Nanobody mutations against a helical face of an antitoxin

A tryptophan on one of the target's helices is the most distinctive residue at this site, a broad aromatic side chain with leucines and isoleucines for company. The target is an antitoxin, possibly just one domain of it, and the binder is a 117-residue nanobody (VHH). Every structure and binding effect described here is computed, and none is measured.

Target sequence: MKTVPLSEAKDKLSSLVDEADKTHEIIQITRHGHPSAVLMSADDLESLQETIHWLSQPSIREDLEQAKRDIAENNTVSGEDLRREFGLPPR

Starting nanobody: EVQLVESGGGLVQTGGSLRLSCTASGSISIFNGMGWYRQVPGTQYELVAGIYFGVFTNYEDSVKGRFTISRDNAKNTLYLQMNSLKPEDTGMYYCAGLRLSTRKFSWGQGTQVTVSS

In silico complex, binder last:
Amino acid sequence: MKTVPLSEAKDKLSSLVDEADKTHEIIQITRHGHPSAVLMSADDLESLQETIHWLSQPSIREDLEQAKRDIAENNTVSGEDLRREFGLPPR
Amino acid sequence: EVQLVESGGGLVQTGGSLRLSCTASGSISIFNGMGWYRQVPGTQYELVAGIYFGVFTNYEDSVKGRFTISRDNAKNTLYLQMNSLKPEDTGMYYCAGLRLSTRKFSWGQGTQVTVSS
Repeated sequence: MKTVPLSEAKDKLSSLVDEADKTHEIIQITRHGHPSAVLMSADDLESLQETIHWLSQPSIREDLEQAKRDIAENNTVSGEDLRREFGLPPR
Repeated sequence: EVQLVESGGGLVQTGGSLRLSCTASGSISIFNGMGWYRQVPGTQYELVAGIYFGVFTNYEDSVKGRFTISRDNAKNTLYLQMNSLKPEDTGMYYCAGLRLSTRKFSWGQGTQVTVSS
């Protein structure tokens, strides 16, 4: 995240918009030394909103229960395999 | 496919602190968002804390100011620092990561947190 004061943002708005669009940089704008606004590309805002949407869905319970069943049924990607990869003792 | 393993749960007294860890078998930078969910037995799963694009965070109202979510990309680990714990924070805590391009979640097996009065 890049931080600029409001006066700099006013002077460089076009270049900051280009930077946000091309690099996916999130630009924080301060007023009197305090965070006041954020500049980000419209596409990145849409992606953020979609990400929050999916993480907040009531159907997450069904996805979690399915993942728990998949782990129990597939020993090649089980917690035992993961524990070996991270050096944890077997269960 | 990236596997997630939670740790750091346990029994703690009211007012205590715990730090949960969620360690990944691969890079966590593939996730557009990650979060901690909890379930009290007999209730729905709830998103306790989320972190998005590595920088934006949100919290469930009852934990705001007490819990802090963070990521360490170098260690491929997501954290939940839990302070000022209350009995109502008792539950099974799950780590999750979302890849937006596939709409696919990665889930851990959970870690139990029990807060005694």

Residues are numbered sequentially along each chain, not by an antibody scheme. At the start, the binder's CDR2 loop covers the target's L48 and reaches over to its strand residue I26. CDR3 gathers around the target's W54 and L55, and framework aromatics continue along the helical surface past the target's I60 and L64. Each round mutates the parent, meaning the best design so far, and is compared with it.

1. N32Y, in CDR1, is predicted to weaken binding. The binder's N32 rests against the target's T51, whereas the tyrosine variant cannot be placed on the target reliably. CDR2 and CDR3 also converge on that threonine, so a large ring may have too little room. The starting design remains the parent.

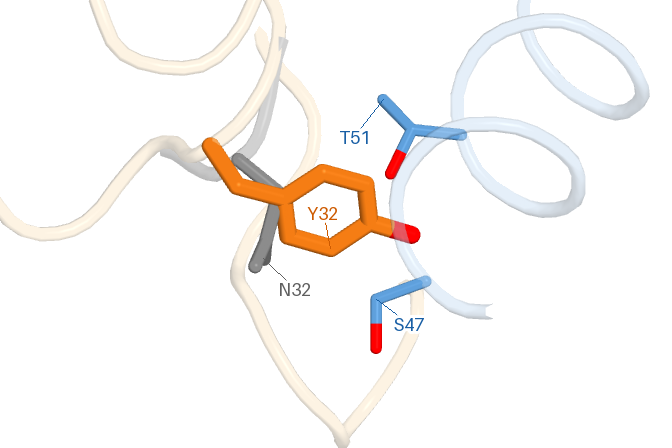
N32Y laid onto the parent's pose near target S47 and T51, with the old side chain gray, the new one orange and target residues blue. Each close-up shows one of several predicted models, with close polar atoms joined by dashes; a bond that most other predictions lack is treated as absent in the text.

2. R103K, in CDR3, is computed to be favorable and is carried forward. Arginine and lysine both lie against the target's W54, and both offer a positive charge on a long hydrocarbon stem, which is good chemistry beside an indole ring. The slimmer lysine may settle there more easily, but the contacts do not explain the gain.

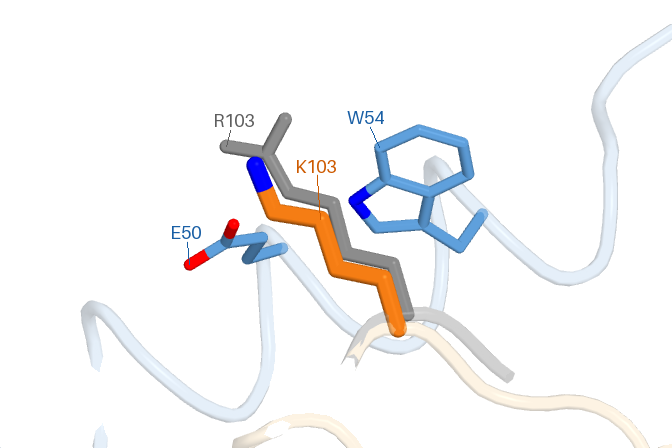
R103K beside target E50 and W54, with the old binder laid onto the new pose.

3. F53M in CDR2, together with K104T in CDR3, leaves predicted binding about the same. The binder's F53 touches the target's I26, D44, S47 and L48, and methionine keeps only D44 and L48. Neither lysine nor threonine at binder position 104 has a lasting contact. Unless the two mutations offset each other, the ring's extra reach seems to be worth little. The parent stays.

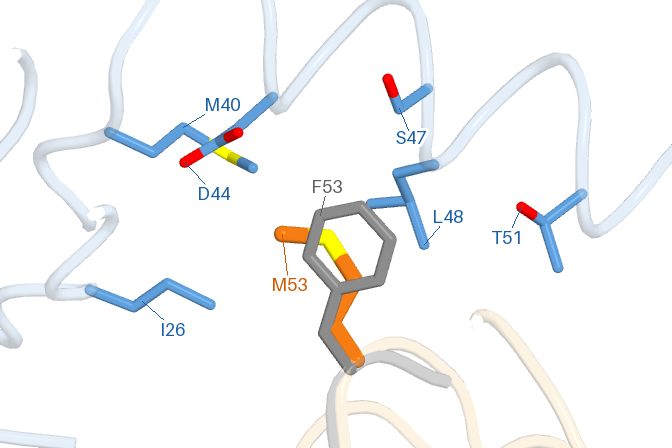
F53M among target I26, M40, D44, S47, L48 and T51.

4. Y52M in CDR2, paired with K104I in CDR3, is predicted to weaken binding greatly, and both are dropped. The binder's Y52 spreads across the target's L48, T51, I52 and L55, a mostly hydrophobic strip of helix, and the variant has no dependable docked structure. Trading a broad, rigid ring for a flexible chain is the likelier cause, since the binder's K104 sits outside the interface. The round does not separate the two, though.

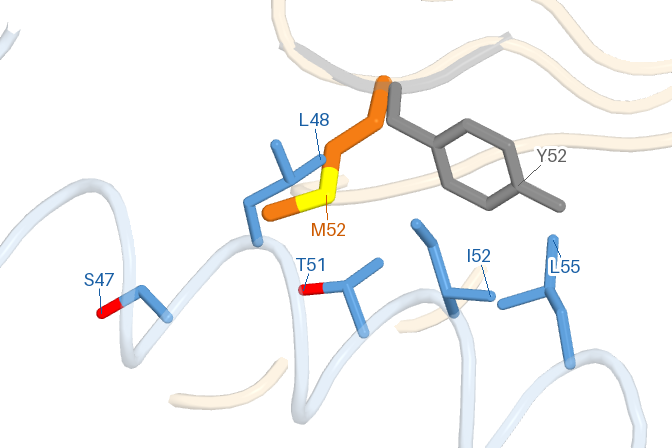
Y52M laid onto the parent's pose, with target S47, L48, T51, I52 and L55.

5. F56L, in CDR2, is computed to be strongly unfavorable. The binder's F56 nestles among the target's I26, M40 and L48, where strand, loop and helix come together. With leucine, the modelled binding arrangement becomes uncertain. Leucine is also hydrophobic, so the inference is that this patch needs the size and flat shape of the ring. The parent keeps F56.

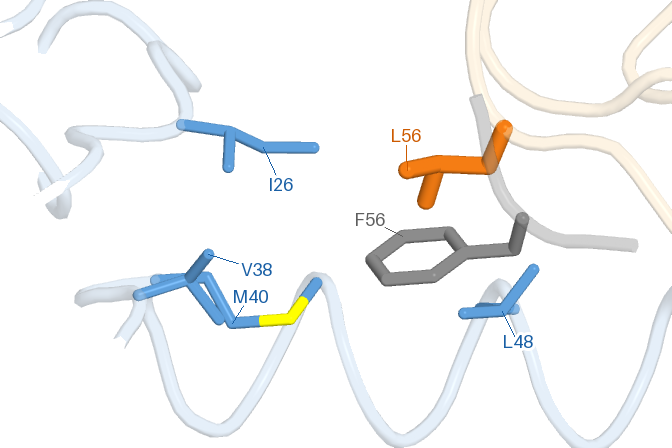
F56L with target I26, V38, M40 and L48.

6. L100F, in CDR3, is predicted to weaken binding sharply and is not kept. The binder's L100 leans on the target's S47 and E50, and no convincing complex emerges with phenylalanine. That serine and glutamate form a polar stretch of helix, which plausibly accommodates a leucine but offers no hydrophobic hollow for a bulkier, stiffer group.

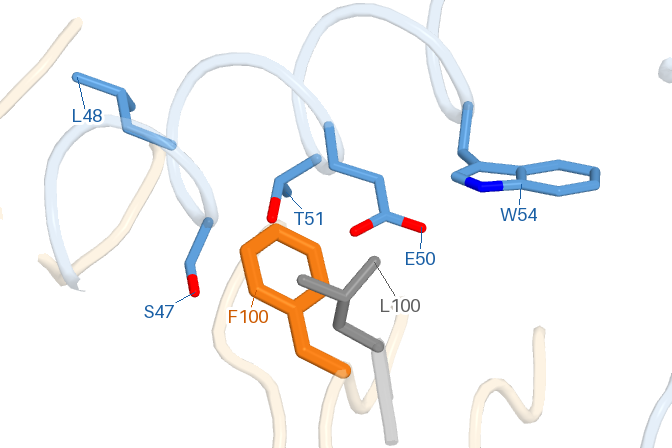
L100F laid onto the parent's pose, near target S47, L48, E50, T51 and W54.

7. K104H, in CDR3, is computed to be unfavorable, so the lysine stays. The binder's K104 has no persistent partner on the target, and histidine only grazes the target's R83. The contacts give no good account of the loss. Threonine appears tolerated here in round 3, which argues against a simple need for positive charge.

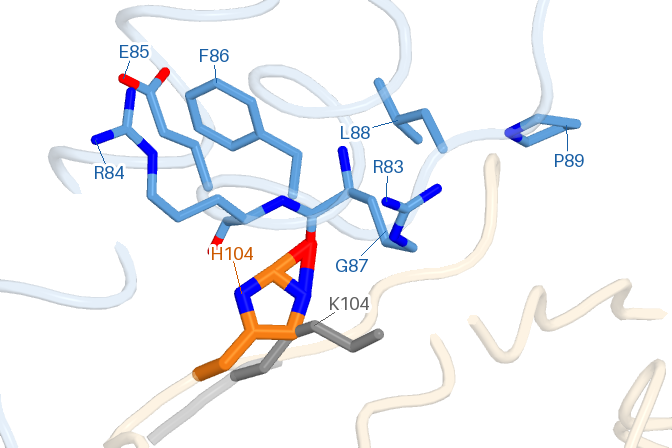
K104H with the target stretch from R83 to P89.

8. Shrinking a CDR3 side chain with F105L is predicted to weaken binding. The binder's F105 bridges the target's W54, L55 and I60, while leucine reaches only I60. Elsewhere, the binder's Y37 loses touch with that same isoleucine, and its Y45 gains a backbone hydrogen bond to the target's R61. The new bond apparently cannot make up for the thinner hydrophobic cover, and the parent is unchanged.

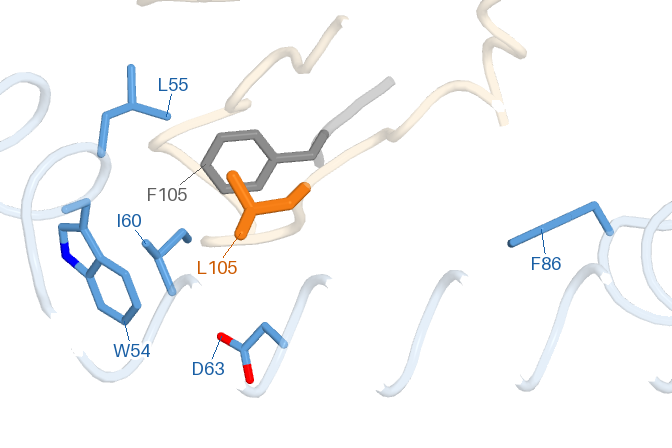
F105L with target W54, L55, I60, D63 and F86.

9. The combination of G35I in CDR1 and T102M in CDR3 is computed to be highly unfavorable. In the parent, the binder's G35 just brushes the target's L55 and its T102 has no regular contact. The variant has no trustworthy placement. Glycine may be leaving space for the target's leucine that a branched side chain would take away, although T102M could also contribute. Neither mutation is kept.

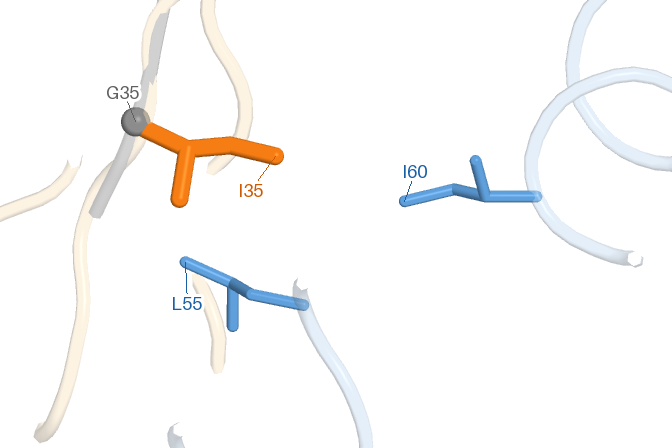
G35I laid onto the parent's pose, beside target L55 and I60.

10. S29D in CDR1 plus F53L in CDR2 is predicted to strengthen binding, and this variant becomes the parent. Binder position 29 stays clear of the target before and after. Leucine at 53 holds the target's D44 and L48 but gives up I26 and S47. The binder's N32 also slips off the target's T51, and its Y45 stops lying against the target's E65. These losses do not explain an improvement, and methionine keeps the same partners in round 3 without one. Leucine's shape or an indirect effect of the aspartate could be responsible, so the credit belongs to the pair.

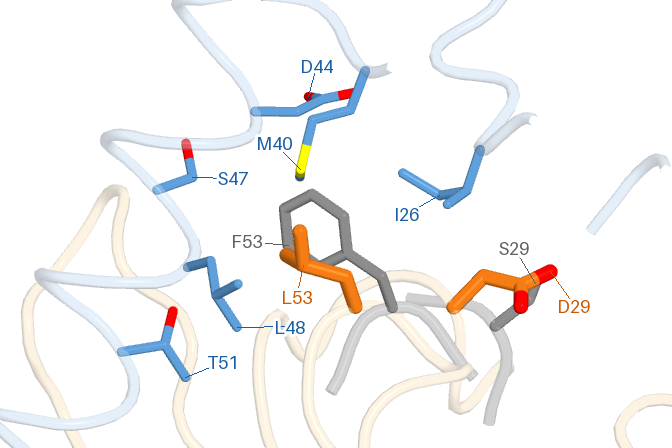
F53L, made together with S29D, among target I26, M40, D44, S47, L48 and T51.

11. V55A, in CDR2, is computed to be unfavorable and is discarded. The binder's V55 sits against the target's M1, while alanine loses that contact and only skims the target's I26. The binder's Y45 and Y94 pick up contacts with the target's E65 and K68, respectively, without rescuing the result. A lone methyl group is probably too small to cover this hydrophobic edge.

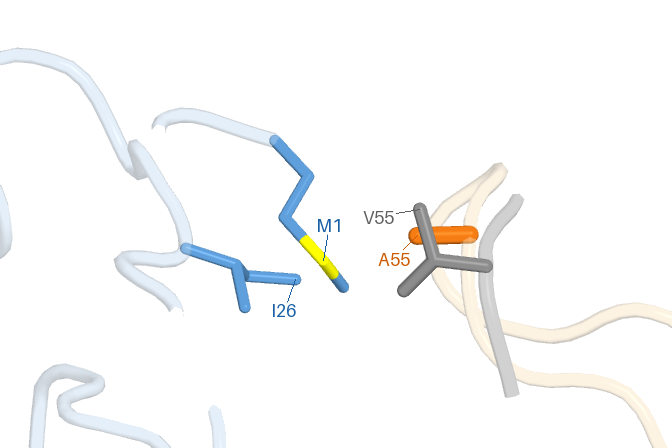
V55A beside target M1 and I26.

12. V55L in CDR2 with F105Y in CDR3 is predicted to weaken binding. The new leucine keeps the target's M1 and adds I26. The tyrosine retains the target's W54, L55, I60 and D63, all touched by F105 in this parent, and adds a hydrogen bond to the backbone of W54. The binder's N32, Y45 and Y94 also gain contacts, with the target's T51, E65 and K68, respectively. A richer set of contacts therefore leaves the loss unexplained. Burying a hydroxyl or crowding CDR2 might carry a cost, but neither mutation is tested alone. The parent stands.

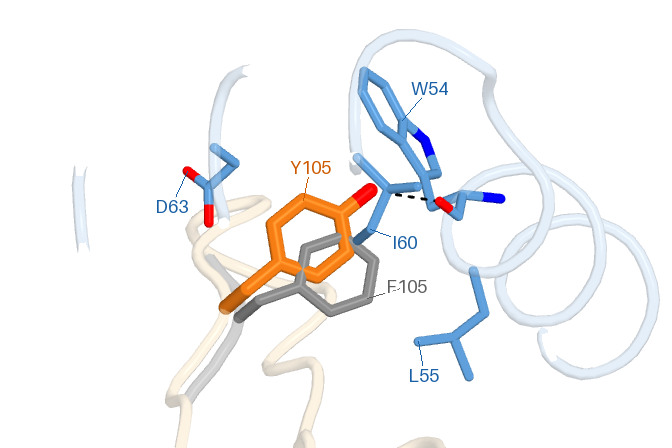
F105Y with target W54, L55, I60 and D63.

13. F56L in CDR2 alongside F105W in CDR3 is computed to be very unfavorable, and neither is retained. In the parent, F56 covers the target's I26, M40 and L48, and F105 covers its W54, L55, I60 and D63. The variant's position on the target is unresolved. F56L does similar damage by itself in round 5, so this result says little about tryptophan at 105.

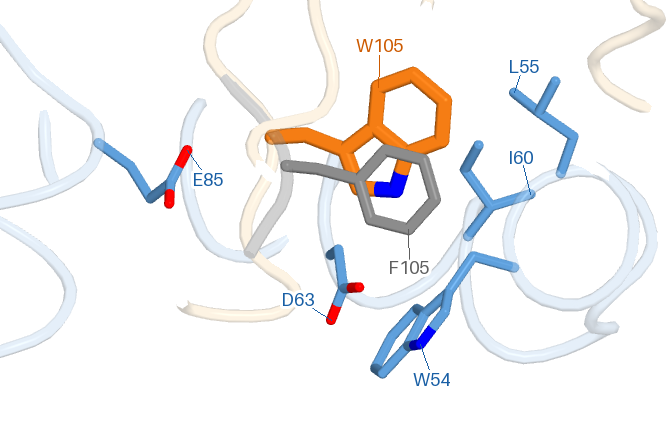
F105W with target W54, L55, I60, D63 and E85.

14. L98F, in CDR3, is predicted to strengthen binding and joins the parent. Phenylalanine meets the same target residues as leucine, namely T51, W54 and L55. The binder's N32 regains the target's T51, and its Y94 now lies against the target's K68 and hydrogen bonds to it. The larger ring probably fills the space beside the tryptophan more completely. Compare round 6, where the same substitution faces a more polar surface and is computed to be strongly unfavorable.

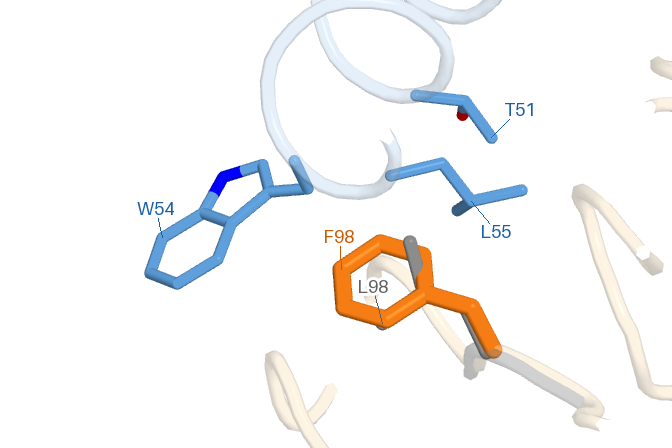
L98F against target T51, W54 and L55.

15. R99I, in CDR3, makes no appreciable difference to predicted binding, and the parent keeps its arginine. Neither side chain engages the target consistently, so a drastic change in chemistry can plausibly pass unnoticed. The hydrogen bond from the binder's Y94 to the target's K68 disappears, which suggests that this bond is not decisive.

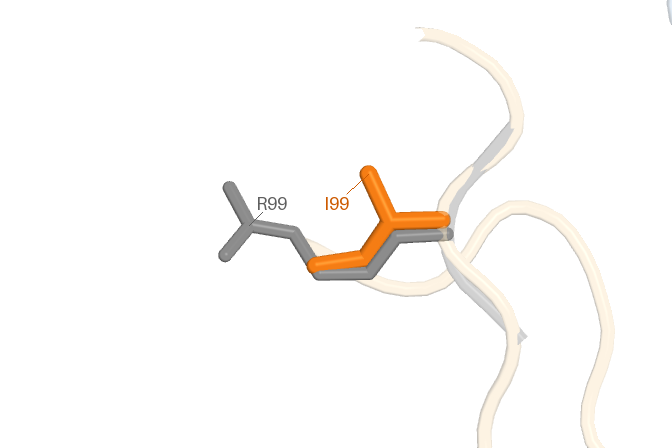
R99I, with no target residue close enough to be drawn.

16. V55R in CDR2 combined with K103I in CDR3 is predicted to weaken binding by a large margin, so the parent is retained. Arginine touches the target's M1 and I26, as valine does in this parent, and isoleucine still meets the target's W54. The binder's W107 loses the target's A67. With the partners so little changed, chemistry is a reasonable suspect: one mutation puts a charge against hydrophobic side chains, and the other removes a charge from beside the indole. Their shares of the loss are unknown.

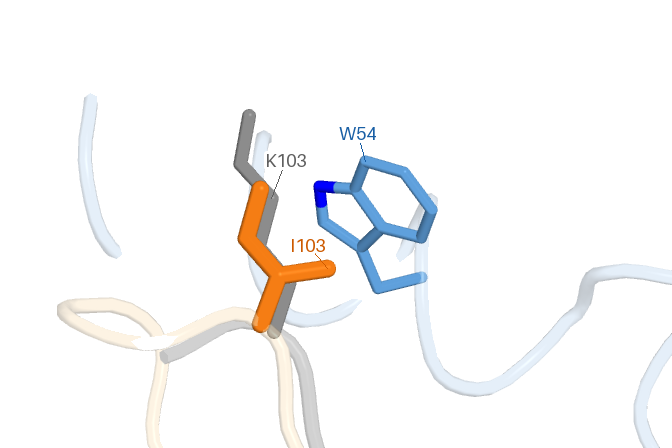
K103I beside target W54.

The best design overall is the one from round 14, carrying S29D, F53L, L98F and R103K. It is predicted to bind far more strongly than the starting nanobody, with moderate confidence in the modelled interface.

Final nanobody: EVQLVESGGGLVQTGGSLRLSCTASGSIDIFNGMGWYRQVPGTQYELVAGIYLGVFTNYEDSVKGRFTISRDNAKNTLYLQMNSLKPEDTGMYYCAGFRLSTKKFSWGQGTQVTVSS

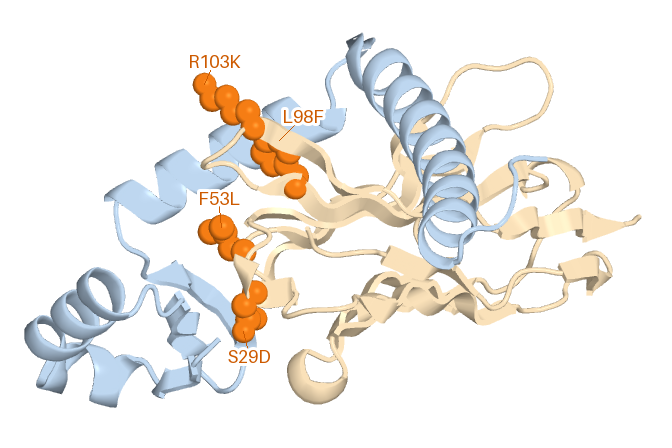
The whole final complex, with the target pale blue, the binder pale orange and side chains that differ from the start as orange spheres.

For this target, the predictions favor aromatic cover over its hydrophobic patches. Around the target's W54 and L55, that means phenylalanine at binder positions 98 and 105, with lysine at 103 alongside the indole. In CDR2, they favor F56 against the target's I26, V38, M40 and L48, and probably Y52 along the helix. The binder's framework residues Y37, Y45, Y94 and W107 extend the modelled interface from the target's L55 to K68, though no round tests them.

Elsewhere, moderate or small side chains are preferred: leucine at binder position 100, valine at 55, asparagine at 32 and probably glycine at 35. Leucine at 53 is supported only in company with D29. The computed results argue against shrinking the rings at binder positions 56 and 105, putting rings at 32 or 100, trimming 55 to alanine or placing histidine at 104. They also warn against choosing a mutation just because it adds contacts.